# Tuning a nanobody against a STAS domain protein

The target was a STAS domain-containing protein from Amycolatopsis magusensis, possibly one domain of it: MDFSVHRPGPPLSVRTTLLGDEIGLLAPTGDIDMATAPLLAAAFADLRKEHAPRAVVVELAGVNFLGSAGLSCLANVRADTELALSRLTHAVRRALEVGGLREYFPCYDTTEEARDGLRQRLSASVDRSA

The starting binder was a 122-residue nanobody: QVQLVESGGGSVQPGGSLRLSCVVSGYSLRNLIMGWFRQVPGKGLEWVSGINGGTGTTYYADSVKGRFTISQDNAKNTVYLQMNSLKPEDTAMYYCAAIKRNLETNLYTMYWGKGTQVTVSS

Structure prediction before any mutation:
């Protein structure tokens, strides 16, 4: 049966946690498309409401498909809260390039590097976080 | 775990109406974010409408605003999609979905129904 393009996508799960230094983490696993992007958005909304982090890392090691709905979700997060991406798969890196967004999102090889990069940016922009 | 059962699909002529139901079992609707999705043959899955079970806040895709209404009945643990002024392009398999958050682990997961077919044709 080869109709995967016409079935609901693979399940997505999202885990949230805090990395310290007022930085939150969203760790999706699965495909991020029109059907599943609402899950990522809901997780971010709760993280924002409950902890009001100054910045967030989205760790993408578990993501092998990032569609236009997923890109829009990430852009919306970035518009609200300082954002970095970490541990991009080849497929996600390519999706960012095709979408013209490769340089729009700060990308790091590891989550620790993303956190460190965000920490430096937050220090440089004292009193501009909102 | 959370189970979702859709009903109410069928065939109607353009301009007609249908009401879809999604019965939730295994969890309280008040603690879920519920949504309707549809899949048109030859296209990917499309989000149609959503409702926050806790607040009652509703959301709609632009393509259905003014024609579709999502609602909930907490006593029956059921979400409805009232579909009016149906068009041939509304023909699709309609799926109910739920977002659940595990409050101890902060793991968010989605649950899906099996779908109900809606066909709009002359």
């Amino acid at each position: 049966m080869d109709f995967s393009v016409h079935r609901p996508g693979p399940p997505l799960s999202v885990r949230t946690t805090l990395l310290g230094d007022e930085i939150g983490l969203l760790a999706p696993t699965g495909d991020i498309d029109m059907a599943t992007a609402p899950l990522l958005a809901a997780a971010f909304a709760d993280l924002r409401k409950e902890h009001a982090p100054r910045a967030v890392v989205v760790e993408l090691a578990g993501v092998n498909f990032l569609g236009s709905a997923g890109l829009s979700c990430l852009a919306n997060v970035r518009a609200d809260t300082e954002l970095a991406l970490s541990r991009l798969t080849h497929a996600v890196r390519r999706a960012l390039e095709v979408g013209g967004l490769r340089e729009y999102f700060p990308c790091y090889d590891t989550t620790e590097e993303a956190r460190d990069g965000l920490r430096q940016r937050l220090s440089a922009s004292v009193d501009r976080s909102a | 775990q959370v189970q979702l059962v859709e009903s109410g699909g069928g065939s109607v002529q353009p301009g007609g109406s249908l009401r879809l139901s999604c019965v939730v079992s295994g969890y309280s609707l008040r603690n879920l974010i519920m949504g309707w999705f549809r899949q048109v043959p030859g296209k990917g899955l499309e989000w149609v409408s959503g409702i926050n079970g806790g607040t009652g806040t509703t959301y709609y895709a632009d393509s259905v605003k003014g024609r579709f209404t999502i609602s909930q009945d907490n006593a029956k643990n059921t979400v409805y999609l009232q579909m009016n002024s149906l068009k041939p392009e509304d023909t699709a398999m309609y799926y109910c979905a739920a977002i659940k958050r595990n409050l101890e682990t902060n793991l968010y997961t989605m649950y899906w129904g099996k779908g109900t077919q809606v066909t709009v044709s002359s």

Numbering runs sequentially along each chain, not by an antibody scheme. All structures and binding changes were computed, not measured.

The site joined a target strand, Leu12 to Thr16, with a helix bearing nonpolar Pro38, Leu39 and Ala42 and acidic Asp46 and Glu50. The binder's CDR3 loop paired with the strand and lay against the helix, while its framework covered target Ala35. Below, residues belong to the binder unless marked as the target's.

## Trial 1

Together, Asn31 to Arg, Gly54 to Asp and Thr109 to Gln compromised predicted affinity. Asn31 in CDR1 and Gly54 in CDR2 had lacked steady contacts, and Thr109 in CDR3 had only grazed target Leu12, Ser13 and Leu39. The variant could not be placed reliably, and the old contacts did not explain the loss.

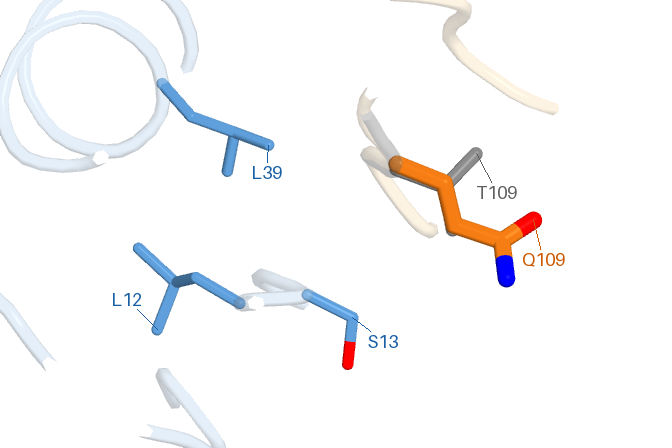
Thr109 to Gln, with the old side chain gray, the new one orange, and target Leu12, Ser13 and Leu39 blue. These views use one predicted model apiece and draw its polar contacts as dashes; the text follows the consensus of the predictions, so the two can differ.

## Trial 2

With Asn52 to Arg, Leu107 to Ile and Thr109 to His, modelled engagement intensified greatly. Position 52 in CDR2, previously without a steady partner, formed a salt bridge with target Asp46. In CDR3, Ile107 stayed against target Arg15 and His109 took over the packing on target Ser13, though Ile99 lost target Pro38. Credit could not be divided here, and all three edits entered the running best.

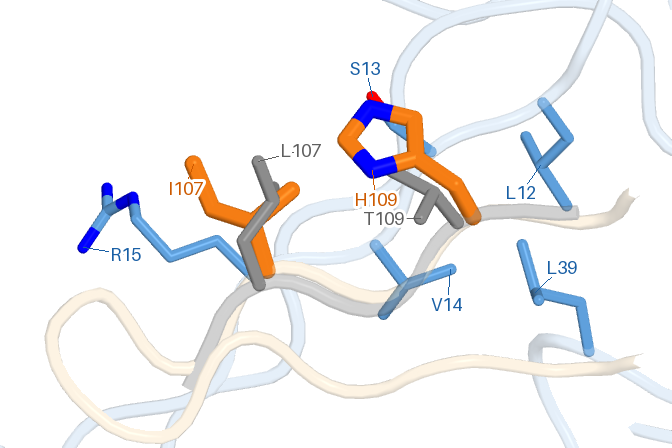
Leu107 to Ile and Thr109 to His beside target Leu12 through Arg15 and Leu39.

## Trial 3

When Arg52 to Thr was introduced, the prediction was looser binding. Short, neutral threonine lost the salt bridge to target Asp46, and Ile99 regaining target Pro38 did not compensate. This suggested that Arg52 had supplied at least part of the preceding gain.

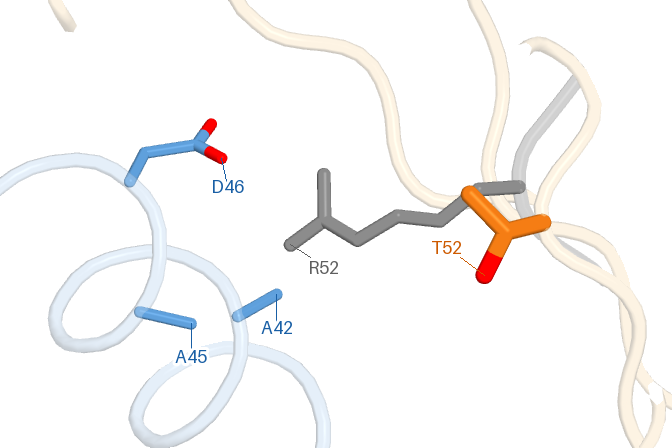
Arg52 to Thr near target Ala42, Ala45 and Asp46.

## Trial 4

Predicted binding after Arg101 to Lys was sharply reduced. Either residue bridged from CDR3 to target Glu50, so positive charge alone seemed insufficient. Elsewhere, Tyr108 gained packing on target Thr16 and framework Trp112 lost target Ala35. Arginine's broad guanidinium group may hold the loop better, but the contacts did not clearly explain so large a drop.

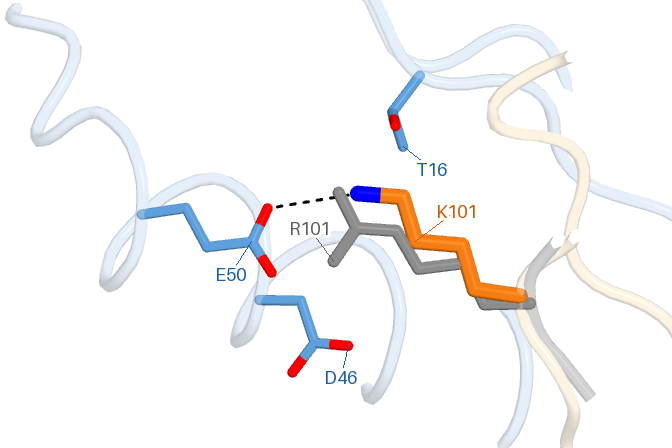
Arg101 to Lys with target Thr16, Asp46 and Glu50.

## Trial 5

Here Ile99 to Met was examined. Computed binding was greatly diminished. The CDR3 isoleucine had rested on target Leu39, whereas the variant had no dependable bound arrangement. Both side chains are hydrophobic, so the compact, branched shape probably mattered.

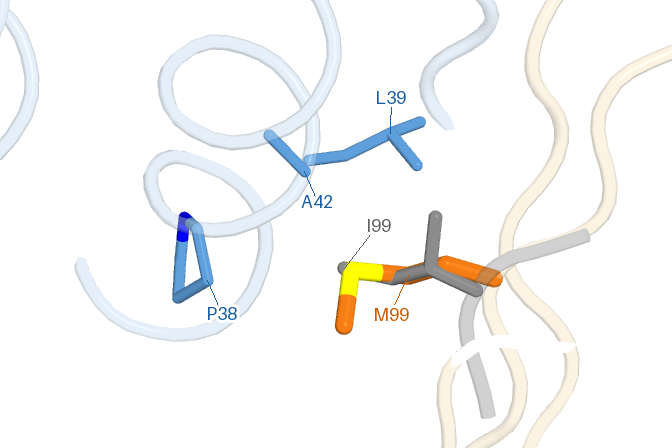
Ile99 to Met beside target Pro38, Leu39 and Ala42.

## Trial 6

The Met110 to Gln edit boosted predicted affinity. This CDR3 position kept its packing against target Leu39 and added a hydrogen bond to the backbone of target Ala35. Glutamine has roughly methionine's reach but ends in an amide that can donate such a bond, a plausible source of the gain. Gln110 was carried forward.

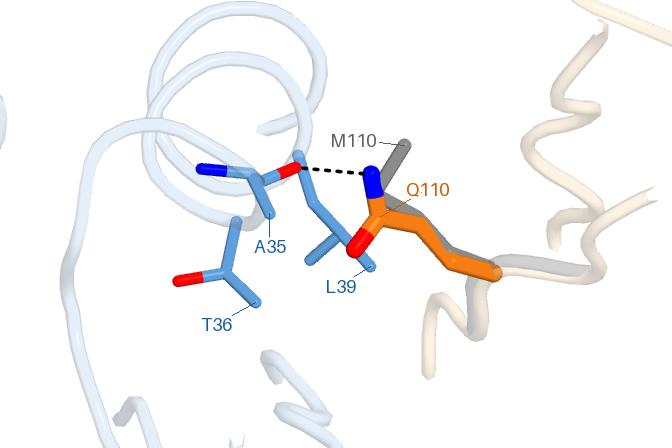
Met110 to Gln with target Ala35, Thr36 and Leu39.

## Trial 7

With Arg52 to Leu, Ile99 to Glu and His109 to Tyr, modelled engagement faded severely. No trustworthy complex emerged. Leucine could not preserve the salt bridge to target Asp46, and glutamate put a charge where Ile99 had met nonpolar target Leu39. Either could have hurt, while His109 had been only lightly engaged in the running best.

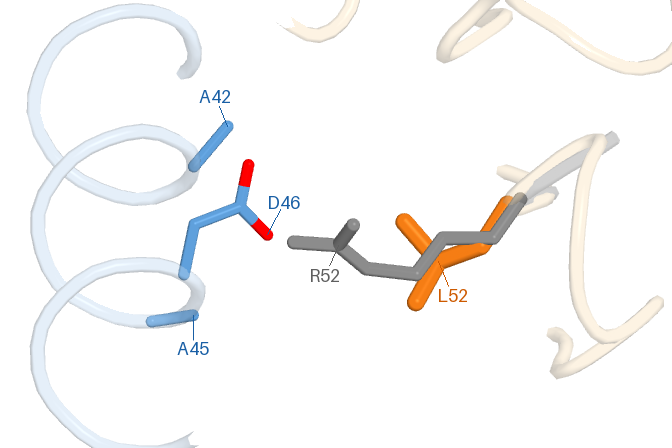
Arg52 to Leu, laid onto the earlier pose, with target Ala42, Ala45 and Asp46.

## Trial 8

Introducing Ile33 to Val, Gly54 to Asp and Thr55 to Asp gave tighter predicted binding. The two CDR2 positions, previously without steady contacts, both formed salt bridges to target Lys49, while position 33 in CDR1 still just brushed target Ala42. Ile99 gained packing on that alanine.

The gains apparently outweighed some costs: Asp54 lay near like-charged target Asp46, Arg52 lay near target Lys49, and Arg101 lost a bridge to target Asp46. Asp54 had also appeared in the unfavorable first trial, so its own value remained uncertain. All three edits joined the running best.

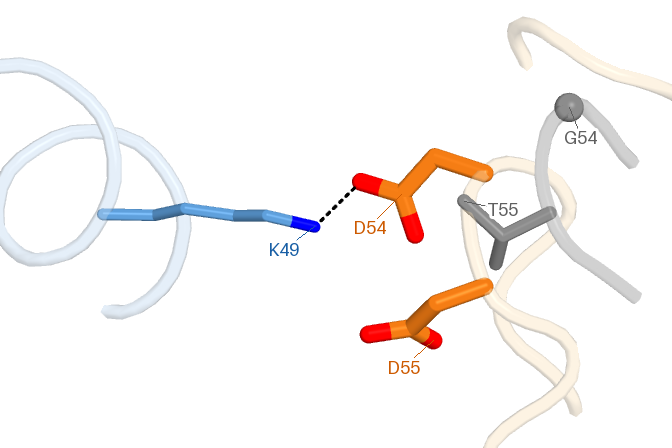
Gly54 to Asp and Thr55 to Asp beside target Lys49.

## Trial 9

Expected binding after Arg101 to Ser was much reduced. The variant's placement was uncertain, but serine is too short and uncharged to replace the salt bridge to target Glu50. As with lysine, the loss pointed to a need for arginine itself.

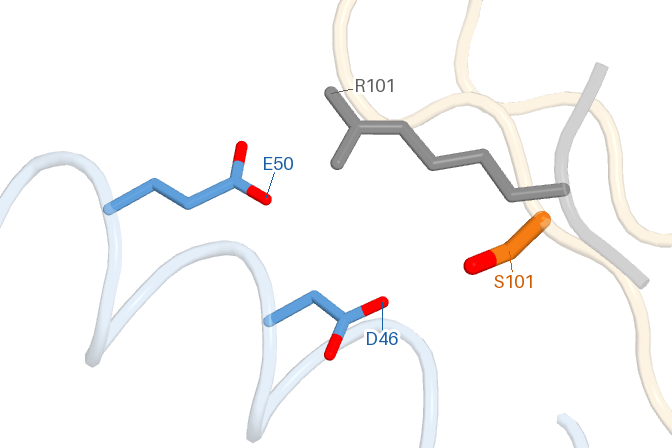
Arg101 to Ser, overlaid on the earlier pose, with target Asp46 and Glu50.

## Trial 10

This trial examined Arg52 to Trp. Predicted binding was diminished. Tryptophan lay against target Ala42 and Ala45, and the like-charge pairings around CDR2 disappeared. However, the bridge to target Asp46 went too, as did His109's packing on target Ser13. Nonpolar contact seemed a poor trade for the charge pair.

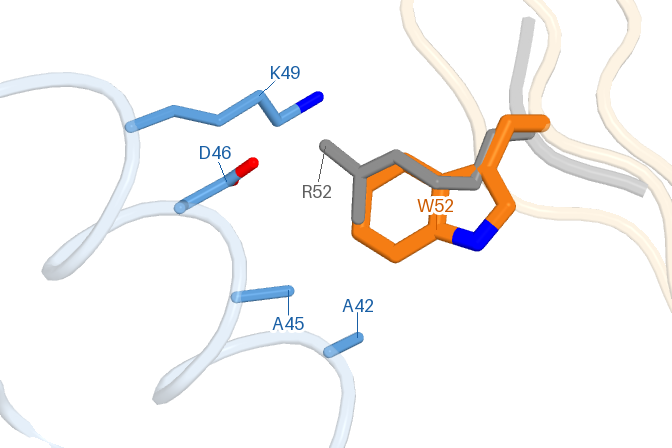
Arg52 to Trp among target Ala42, Ala45, Asp46 and Lys49.

## Trial 11

Combining Arg101 to Tyr, Thr105 to Glu and Gln110 to Ala severely compromised computed affinity. These CDR3 edits left no reliable structure. They removed the side chains that bonded to target Glu50 and Ala35, whereas Thr105 had merely skimmed target Arg15. Given the single edits at 101, losing arginine may have been enough.

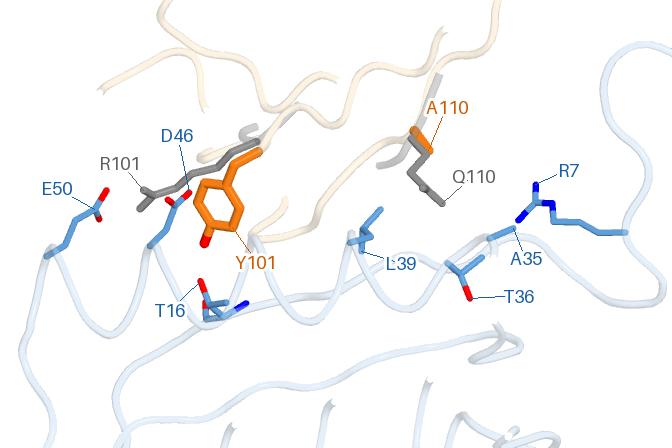
Gln110 to Ala and Arg101 to Tyr, laid onto the earlier pose, near target Ala35, Leu39, Asp46 and Glu50.

## Trial 12

With Asn106 to Ile, His109 to Tyr and Gln110 to Trp, predicted engagement fell steeply. Asn106 had paired backbone to backbone with target Thr16, and His109 had rested on target Ser13. Bulky tryptophan may have crowded glutamine's place by target Ala35 and Leu39, but without a credible pose the cause remained open.

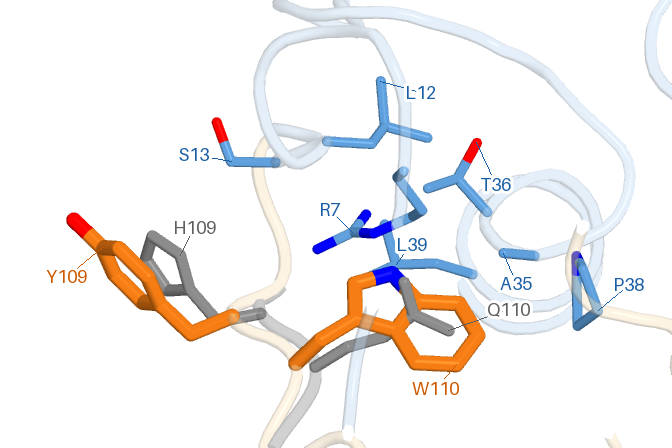
Gln110 to Trp and His109 to Tyr, overlaid on the earlier pose, near target Ser13, Ala35 and Leu39.

## Trial 13

When Arg101 to Thr, Ile107 to Gln and Tyr108 to Trp were introduced, far looser binding was predicted. The new contacts could not be established. Ile107 had leaned on target Arg15. Tyr108 had spanned strand and helix, hydrogen bonding to target Asp46 and the target Val14 backbone amid extensive packing. Tryptophan lacks its hydroxyl, but the simultaneous loss of Arg101 obscured any cost of that.

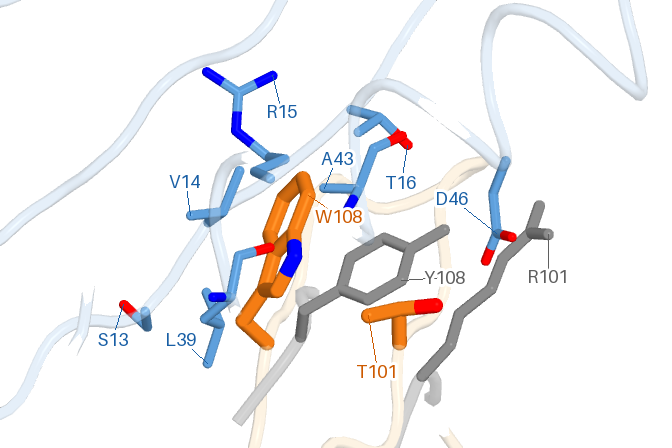
Tyr108 to Trp and Arg101 to Thr, laid onto the earlier pose, near target Val14, Thr16, Leu39, Ala43 and Asp46.

## Trial 14

Modelled binding after Val33 to Ile, Arg101 to Lys and Ile107 to Phe was greatly reduced. The contacts did not reveal why: Ile33 now packed against target Ala42, Lys101 retained target Glu50, and Phe107 retained target Arg15. Lysine was the likeliest cause, having been costly alone.

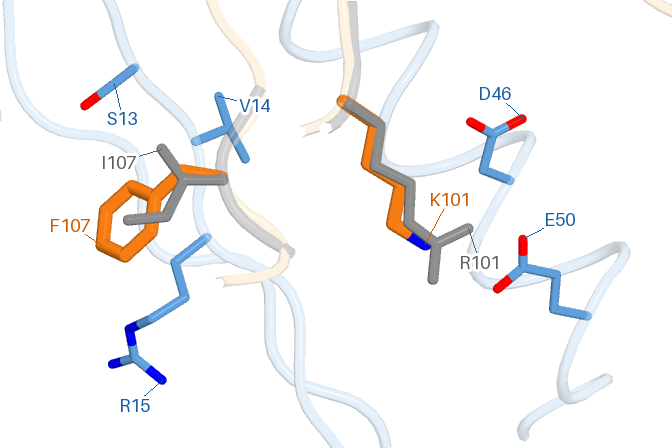
Ile107 to Phe and Arg101 to Lys with target Ser13 through Arg15, Asp46 and Glu50.

## Trial 15

Here Ile107 to Thr was examined. Predicted binding was essentially unaffected. Packing on target Arg15 gave way to glancing contact with target Ser13, Val14 and Arg15, suggesting that it had contributed little. The running best kept Ile107.

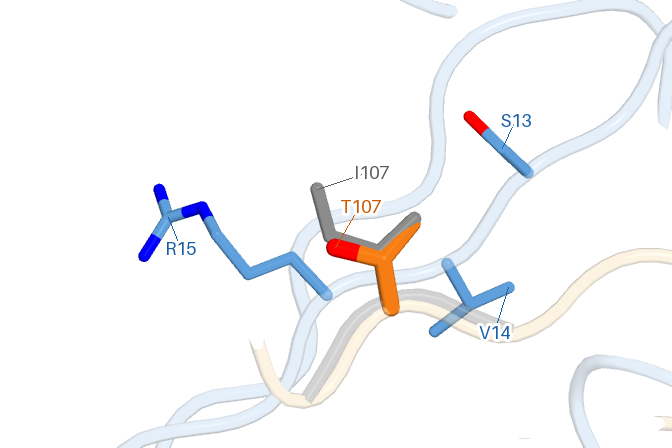
Ile107 to Thr beside target Ser13, Val14 and Arg15.

## Trial 16

Together, Arg101 to Ser, Ile107 to Thr and His109 to Pro badly compromised expected affinity. No bound geometry was convincing. Ser101 alone had been very damaging and Thr107 neutral, so losing the arginine facing target Glu50 could have sufficed. Proline might also have distorted the backbone beside target Ser13.

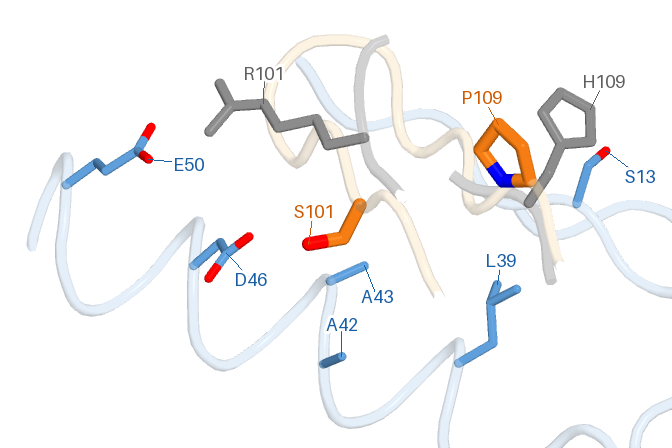
Arg101 to Ser and His109 to Pro, overlaid on the earlier pose, near target Ser13, Leu39, Asp46 and Glu50.

## The final design and its lessons

The overall best came from trial 8: QVQLVESGGGSVQPGGSLRLSCVVSGYSLRNLVMGWFRQVPGKGLEWVSGIRGDDGTTYYADSVKGRFTISQDNAKNTVYLQMNSLKPEDTAMYYCAAIKRNLETNIYHQYWGKGTQVTVSS

It carried Ile33 to Val, Asn52 to Arg, Gly54 to Asp, Thr55 to Asp, Leu107 to Ile, Thr109 to His and Met110 to Gln. Its interface was confidently modelled, and its predicted binding was far better than the starting design's.

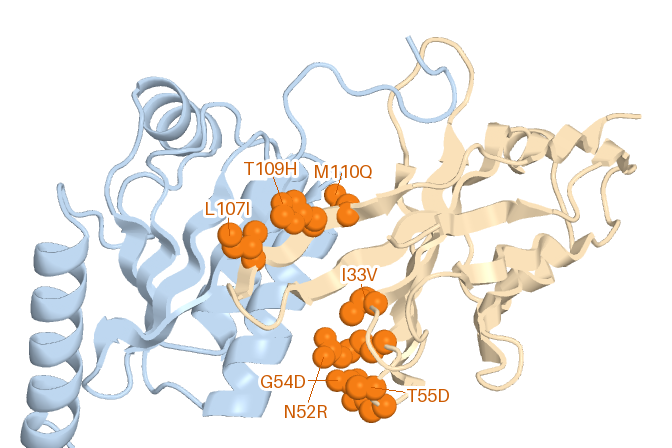
The final complex, with the target pale blue, the binder pale orange and the changed side chains as orange spheres.

The predictions favored matching the helix's charges: Arg52 for target Asp46, Arg101 for target Glu50 and, judged only within a group of edits, aspartates at 54 and 55 for target Lys49. Near target Leu39, they favored branched, hydrophobic Ile99 and a glutamine at 110 able to bond to the target backbone.

Every improved design retained Asn106 and Tyr108 along the target strand, and the nonpolar framework residues Phe37, Leu45, Trp47 and Trp112 around target Ala35 and Pro38, though none was tested alone. Position 107 tolerated a smaller, polar side chain. The predictions argued against replacing Arg101, even with lysine, removing the charge at 52, or exchanging Ile99 for flexible methionine.